# Side-chain requirements of a nanobody interface with MacB

MacB is the ATP-binding and permease protein of a bacterial macrolide export system. The sequence used here may represent only one of its domains.

Target sequence: MANSRTVIQINGVSKHFGSGDNLTYALKDITLSVDRGEVLMLMGPSGSGKTTLLSIMGCILRPSSGTLAIDGIEATGLSARRLGALRLEHLGFIFQEYNLFPTLSVVDNILVALHLRGIKGAEARKRALTALESVGLEAKAESMPETMSGGQKQRLAIARALAGRPSIILADEPTAALDSANGKMIVELMTGLAHERDHCVVMVTHDPRTIGYADRMLTIEDGALAAAPTTPTDGGQ

The site combined helical residues of MacB, including R87, D108, V112, H115, L116 and R160, with the strand residues F93 and F95 and loop residues such as I60, N99, F101, T103 and L104. The binder was a nanobody, numbered sequentially along its chain rather than by an antibody convention.

Starting nanobody: QVQLQESGGGLVQPGGSLRLSCAASGSISDILVRGWYRQPPGKQREWVATITVIGKTKYADSVKGRFAISRDNAKNTVYLQMNDLKPEDTAVYYCNARTLFGSSWGQGTQVTVSS

Backbone model:
Amino acid sequence: MANSRTVIQINGVSKHFGSGDNLTYALKDITLSVDRGEVLMLMGPSGSGKTTLLSIMGCILRPSSGTLAIDGIEATGLSARRLGALRLEHLGFIFQEYNLFPTLSVVDNILVALHLRGIKGAEARKRALTALESVGLEAKAESMPETMSGGQKQRLAIARALAGRPSIILADEPTAALDSANGKMIVELMTGLAHERDHCVVMVTHDPRTIGYADRMLTIEDGALAAAPTTPTDGGQ
Amino acid sequence: QVQLQESGGGLVQPGGSLRLSCAASGSISDILVRGWYRQPPGKQREWVATITVIGKTKYADSVKGRFAISRDNAKNTVYLQMNDLKPEDTAVYYCNARTLFGSSWGQGTQVTVSS
Repeated sequence: MANSRTVIQINGVSKHFGSGDNLTYALKDITLSVDRGEVLMLMGPSGSGKTTLLSIMGCILRPSSGTLAIDGIEATGLSARRLGALRLEHLGFIFQEYNLFPTLSVVDNILVALHLRGIKGAEARKRALTALESVGLEAKAESMPETMSGGQKQRLAIARALAGRPSIILADEPTAALDSANGKMIVELMTGLAHERDHCVVMVTHDPRTIGYADRMLTIEDGALAAAPTTPTDGGQ
Repeated sequence: QVQLQESGGGLVQPGGSLRLSCAASGSISDILVRGWYRQPPGKQREWVATITVIGKTKYADSVKGRFAISRDNAKNTVYLQMNDLKPEDTAVYYCNARTLFGSSWGQGTQVTVSS
């Protein structure tokens, strides 16, 4: 059982693919925990396992062995239905390519996500508008995503994740498609979600502009944690 | 892990009607948006119609007033009612289901409009 602030607990997790002589391990005996208010960055070369680890944290991919707990809930062995419910209740997702619905307005992109959680009507709209305000997009609520820059699209994706009030926000290369100024703005926003709003934030990133914002940085090499976590020095004040 | 199966395609004369069906199975609880796309001969796949989990619909300009998308939640099935069909509606029609994590596509059903 994790302490009161731990929202991700991974114990002895391995992940393999293939069978027999073609068995390969993407992750090898990973143990880690992540707390509320913490920014964890997962680093490593292409093919190291960092996205696999993020996907396991996201309940998108099942571990082959070991255990996963999310917000104190044992996730290992849950049915697909129960994993889906856990994702909807506890997890928010930020993607490099945004995953917005281009035929829906800005506010409607958030409302459809809230609907899956049973949040409807005036309450849903209020939460959506509040989330948009928190990322500076309140004036764009009725606009279409096609009229927006990449930085604005990523802020919308963040607002969509926030509207459900998840304990955990998982981001896969959230700045990789953004120019330098927008990338810095996005990482500052996500850091604030952890430090000011007490979310747990985990990012897979190789963007050097983000290094100074991590509370912890873990490097994964060949499926294993390569070194003890270190707190990055001041990299961007 | 959403599986989609289209049905209802066929040959029809100009001015005729068809109803396409798309049954969804698997991990359907994450689906936010269902839709229909089509690929005319020798052309790229194009969007036709969308219905969201909250029931909001939207249509491409080329099919407005002639096509209607609907959903039967009990059967996890989305329909495309196609009326006043024209030769330019000839295409393979694909249904689509989208979650935050990606899209699933059916294998397609042929609609041919000719005399």

All structures and effects on binding were predicted computationally, and none was measured. Each round altered the baseline, the best design up to that point, and was compared with it. Mutations always refer to the nanobody.

## CDR2 and the tip of CDR3

Round 1 introduced T52N, and predicted binding was reduced. The original CDR2 threonine had rested against target L104 and V112, whereas the variant could not be placed with confidence. Asparagine lacks threonine's methyl group and probably suited these nonpolar neighbours less well.

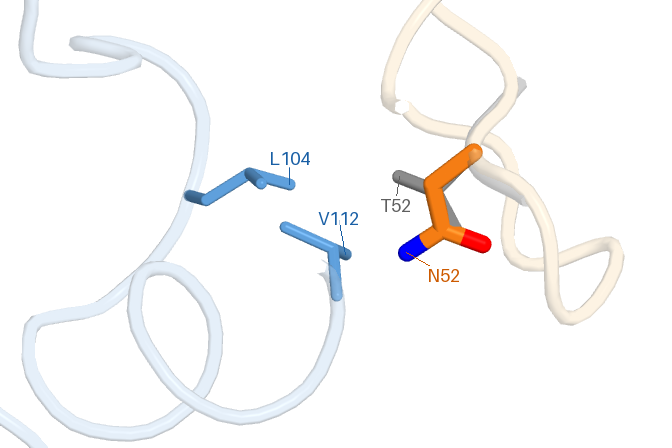
T52N beside target L104 and V112, with the old side chain gray, the new one orange and target residues blue. Only one of the repeated predictions is pictured each time, with dashes for its possible hydrogen bonds; some don't hold up in repeat predictions, and the text doesn't count them.

In round 2, K58P with F101G ranked lower. Nanobody K58 had lain against target T103, and nanobody F101 against target I60, R87, F93 and F95. No reliable complex emerged. Glycine removed a large hydrophobic side chain and proline could have strained the CDR2 backbone, but their effects could not be separated.

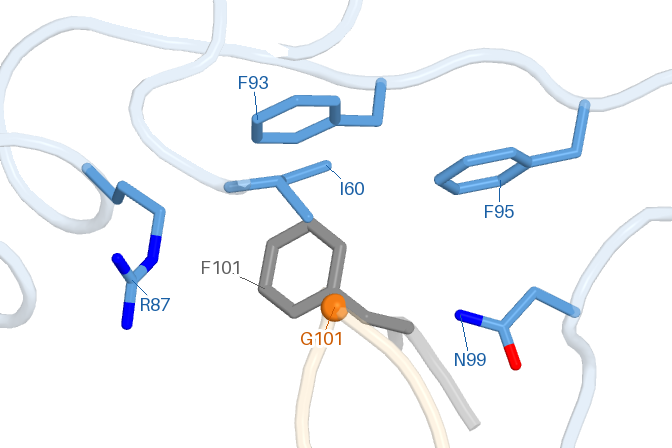
F101G with target I60, R87, F93, F95 and N99.

## The CDR1 edge and the neighbouring loops

The S29W variant of round 3 was predicted to bind worse. This CDR1 serine had only grazed target L116, yet tryptophan left the binding mode uncertain. A peripheral position may still lack room for so large a ring system.

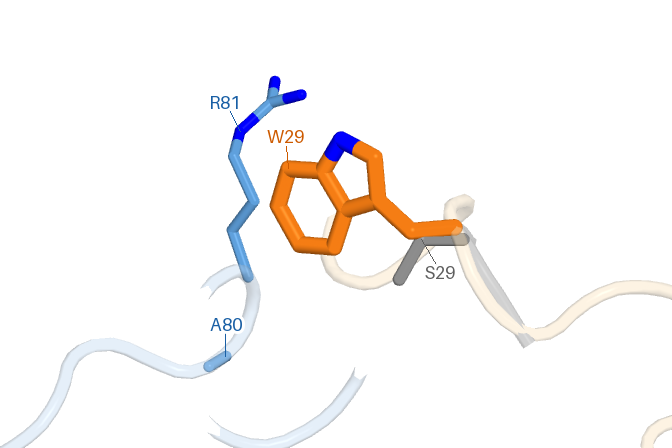
S29W near target A80 and R81.

Round 4 tested I31M, with predicted binding essentially unchanged. Isoleucine and methionine both made only marginal contact with target L116, consistent with a neutral exchange between similarly sized hydrophobic residues. The starting design remained the baseline.

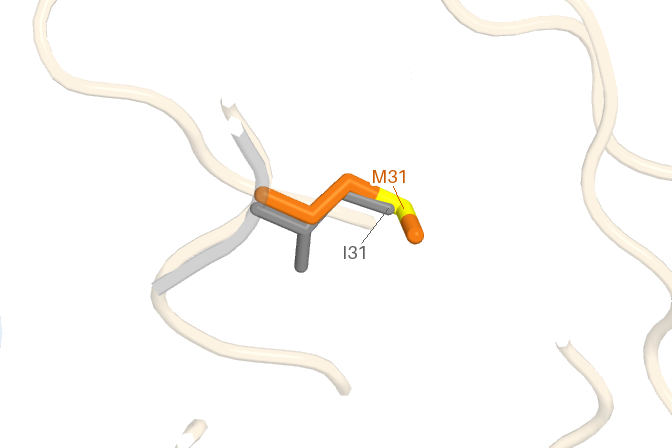
I31M, with no target residue close enough to be drawn.

Combining K56R and F101M in round 5 reduced predicted binding. Nanobody K56 in CDR2 had lain against target D108 and formed a salt bridge with it, while nanobody F101 had occupied the patch around target F93 and F95. Although charge and hydrophobicity were respectively conserved, the model found no dependable arrangement. Side-chain shape may have mattered at either position.

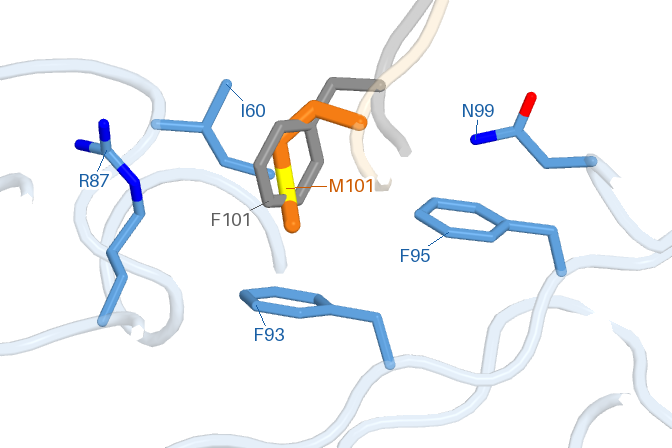
F101M with target I60, R87, F93, F95 and N99.

K58T, in round 6, ranked about level with the baseline and was not retained. The shorter threonine scarcely reached target T103, against which the lysine had packed. That packing therefore seemed to contribute little.

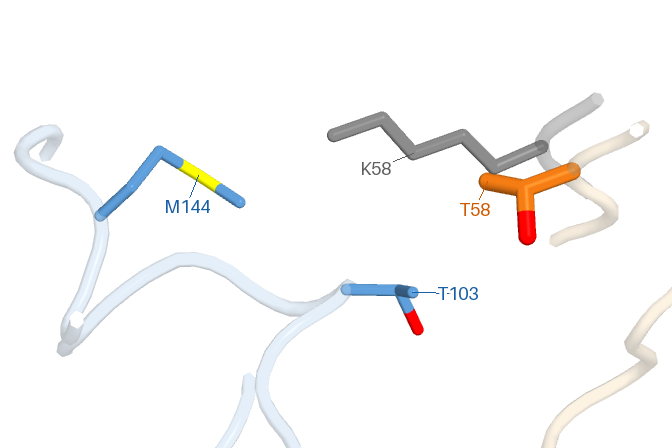
K58T with target T103 and M144.

Round 7 paired T52K with L100F, and the design ranked lower. Nanobody L100 in CDR3 had contacted target F95 and R160 and formed a backbone hydrogen bond to target N99. The variant had no trustworthy placement. Either a charge beside target L104 and V112 or a rigid ring replacing the leucine could have been responsible.

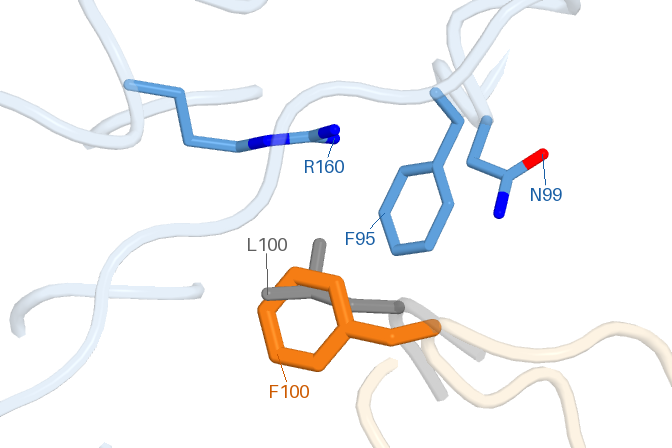
L100F, laid onto the earlier design's pose, with target F95, N99 and R160.

Predicted binding was reduced by I31Y in round 8. The isoleucine had only brushed target L116, so its contacts did not explain why the tyrosine variant lacked a convincing pose. Since methionine had been tolerated, the bulkier ring may have disturbed CDR1 itself.

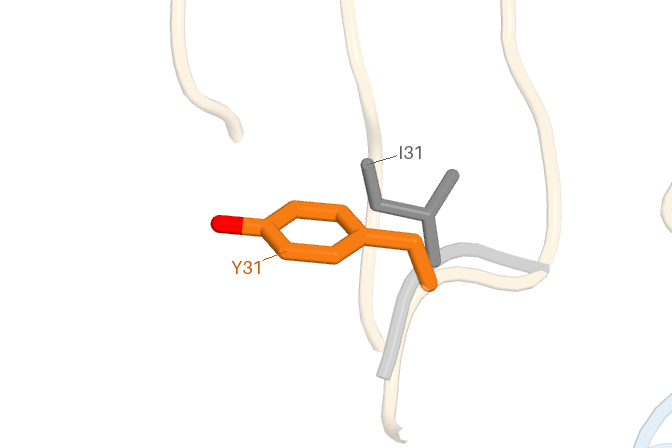
I31Y, which has no target residue near enough to be shown.

In round 9, D30Y with T52I was predicted to bind worse. Nanobody D30 in CDR1 had formed a salt bridge with target R87, which uncharged tyrosine could not reproduce. Isoleucine was chemically compatible with target L104 and V112, but larger than threonine and without its hydroxyl. The complex was too uncertain to reveal new contacts, and neither mutation could be blamed alone.

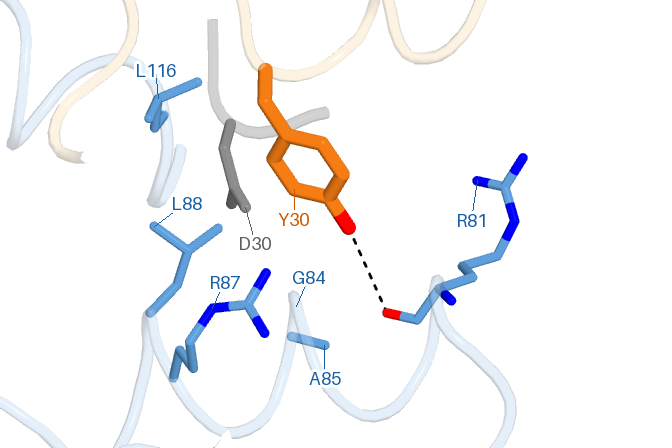
D30Y with target R81, G84, A85, R87, L88 and L116.

Round 10 combined I31G with L100F and ranked below the baseline. No credible pose replaced the leucine's contacts with target F95, N99 and R160. L100F had now appeared twice in lower-ranked pairs, which cast suspicion on it, although glycine at position 31 might also have loosened CDR1.

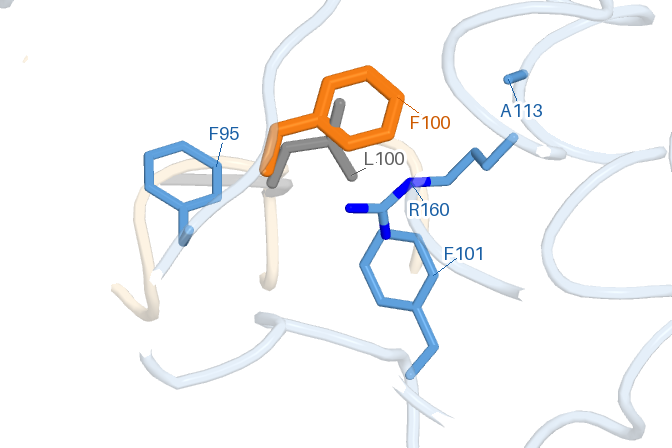
L100F with target F95, F101, A113 and R160.

## CDR1 and CDR2 along the target helices

With S29T and I54F in round 11, predicted binding was improved. Nanobody T29 lightly touched target R81 as well as L116. In CDR2, F54 kept the isoleucine's contacts with target V112 and H115 and also reached L111, while nanobody K58 ceased to pack against target T103. Broader coverage of the helix by the aromatic ring was a plausible cause, though neither mutation was tested alone. Both entered the baseline.

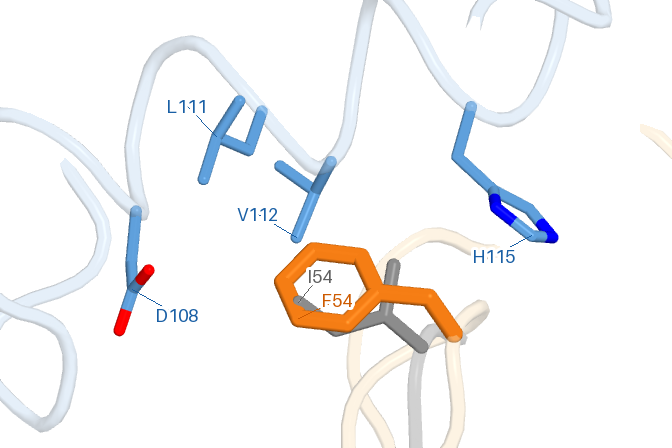
I54F with target D108, L111, V112 and H115.

## CDR3 and the hydrophobic patch

L100Y, in round 12, greatly reduced predicted binding. In the new baseline, the leucine lay against target F93, F95 and R160, with its backbone bonded to target N99. With tyrosine, the model could not settle on a complex. Together with the phenylalanine variants, this suggested a space poorly suited to an aromatic ring.

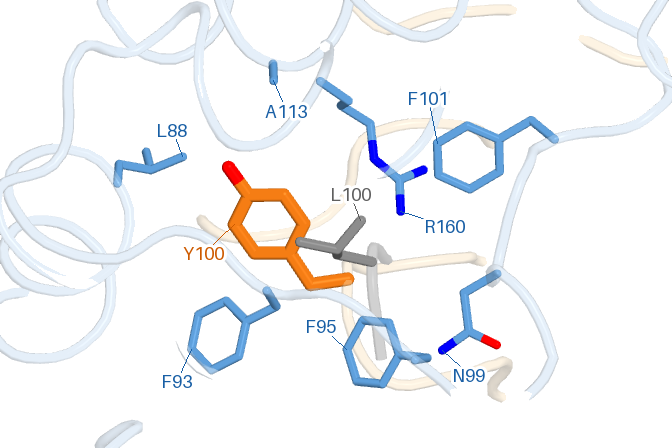
L100Y with target L88, F93, F95, N99, F101, A113 and R160.

Round 13 tried L100I, which left predicted binding about the same. Isoleucine preserved the leucine's contacts, including the backbone hydrogen bond, and added target F101, while nanobody V53 lost contact with target L116. The position apparently accepted either branched aliphatic residue, and the baseline kept leucine.

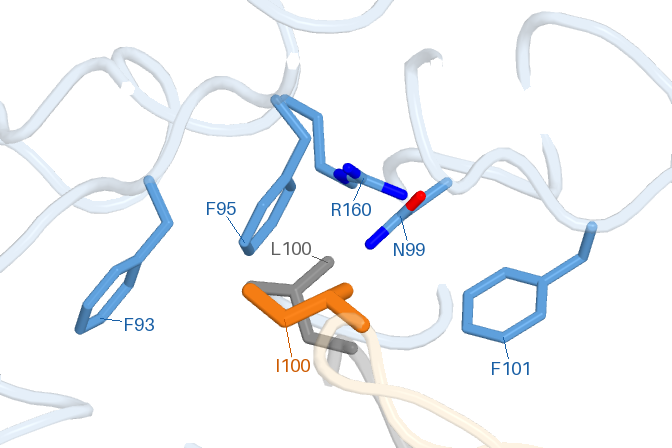
L100I with target F93, F95, N99, F101 and R160.

In round 14, L32A with F101I was predicted to bind far better. In CDR1, A32 still contacted target F101 and V112 but no longer reached L116. Nanobody I101 met the same target residues as the phenylalanine had: I60, R87, F93 and F95. Elsewhere, nanobody D30 gained packing against target L88, and nanobody L100 exchanged target F95 for A113. Nanobody V53 lost its backbone hydrogen bond to target H115, and K56 its packing against target D108, though not the salt bridge.

These shifts did not clearly account for so large a gain. Two smaller hydrophobic side chains may have let the loops seat more comfortably, but the benefit could be assigned only to the pair. Both were carried forward.

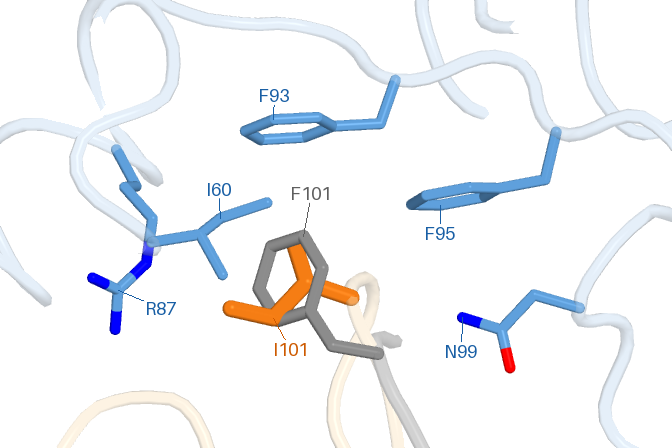
F101I with target I60, R87, F93, F95 and N99.

Round 15 introduced R98G, and the design ranked higher. The CDR3 arginine had packed against target F101, which glycine hardly reached. Nanobody L100 gained contact with target L116, while nanobody D30 lost its packing against target L88. Removing a long, charged side chain may have freed CDR3 to adjust to this hydrophobic surface. The mutation was retained.

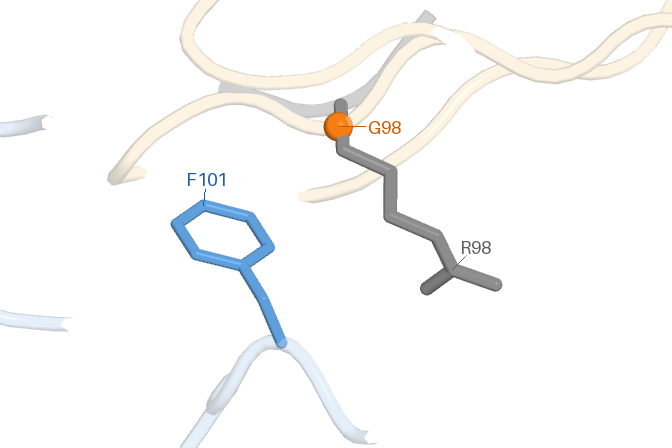
R98G beside target F101.

## The interface as a whole

The best design carried S29T, L32A, I54F, R98G and F101I. It ranked far above the starting nanobody, and its interface was predicted with confidence.

Final nanobody: QVQLQESGGGLVQPGGSLRLSCAASGSITDIAVRGWYRQPPGKQREWVATITVFGKTKYADSVKGRFAISRDNAKNTVYLQMNDLKPEDTAVYYCNAGTLIGSSWGQGTQVTVSS

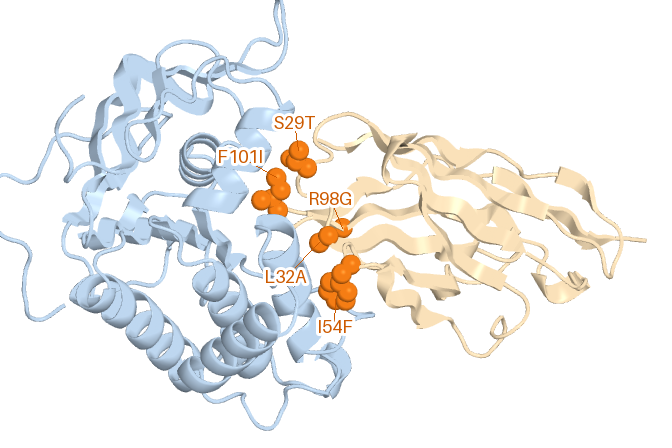
The final complex, with the target pale blue, the nanobody pale orange and side chains that differ from the start as orange spheres.

The predictions favoured branched aliphatic residues at the CDR3 tip. Leucine or isoleucine suited nanobody position 100, beside target F101 and R160, with a backbone hydrogen bond to target N99. Isoleucine at position 101 met target I60, R87 and F93, and was favoured in combination with alanine at 32. Glycine was preferred to arginine at 98.

In CDR2, the favoured arrangement placed threonine at 52 against target L104 and V112, with valine at 53 and phenylalanine at 54 covering the helix around target V112 and H115. Salt bridges persisted from nanobody D30 to target R87 and from nanobody K56 to target D108, although neither was tested in isolation. Position 58 tolerated lysine or threonine.

The predictions argued against large aromatic residues at nanobody positions 29, 31 and 100, and against asparagine at 52. Glycine or methionine at 101 and lysine or isoleucine at 52 were disfavoured only within pairs. Overall, the modelled site favoured closely fitted hydrophobic side chains flanked by complementary charges, with an added aromatic ring accommodated only at position 54.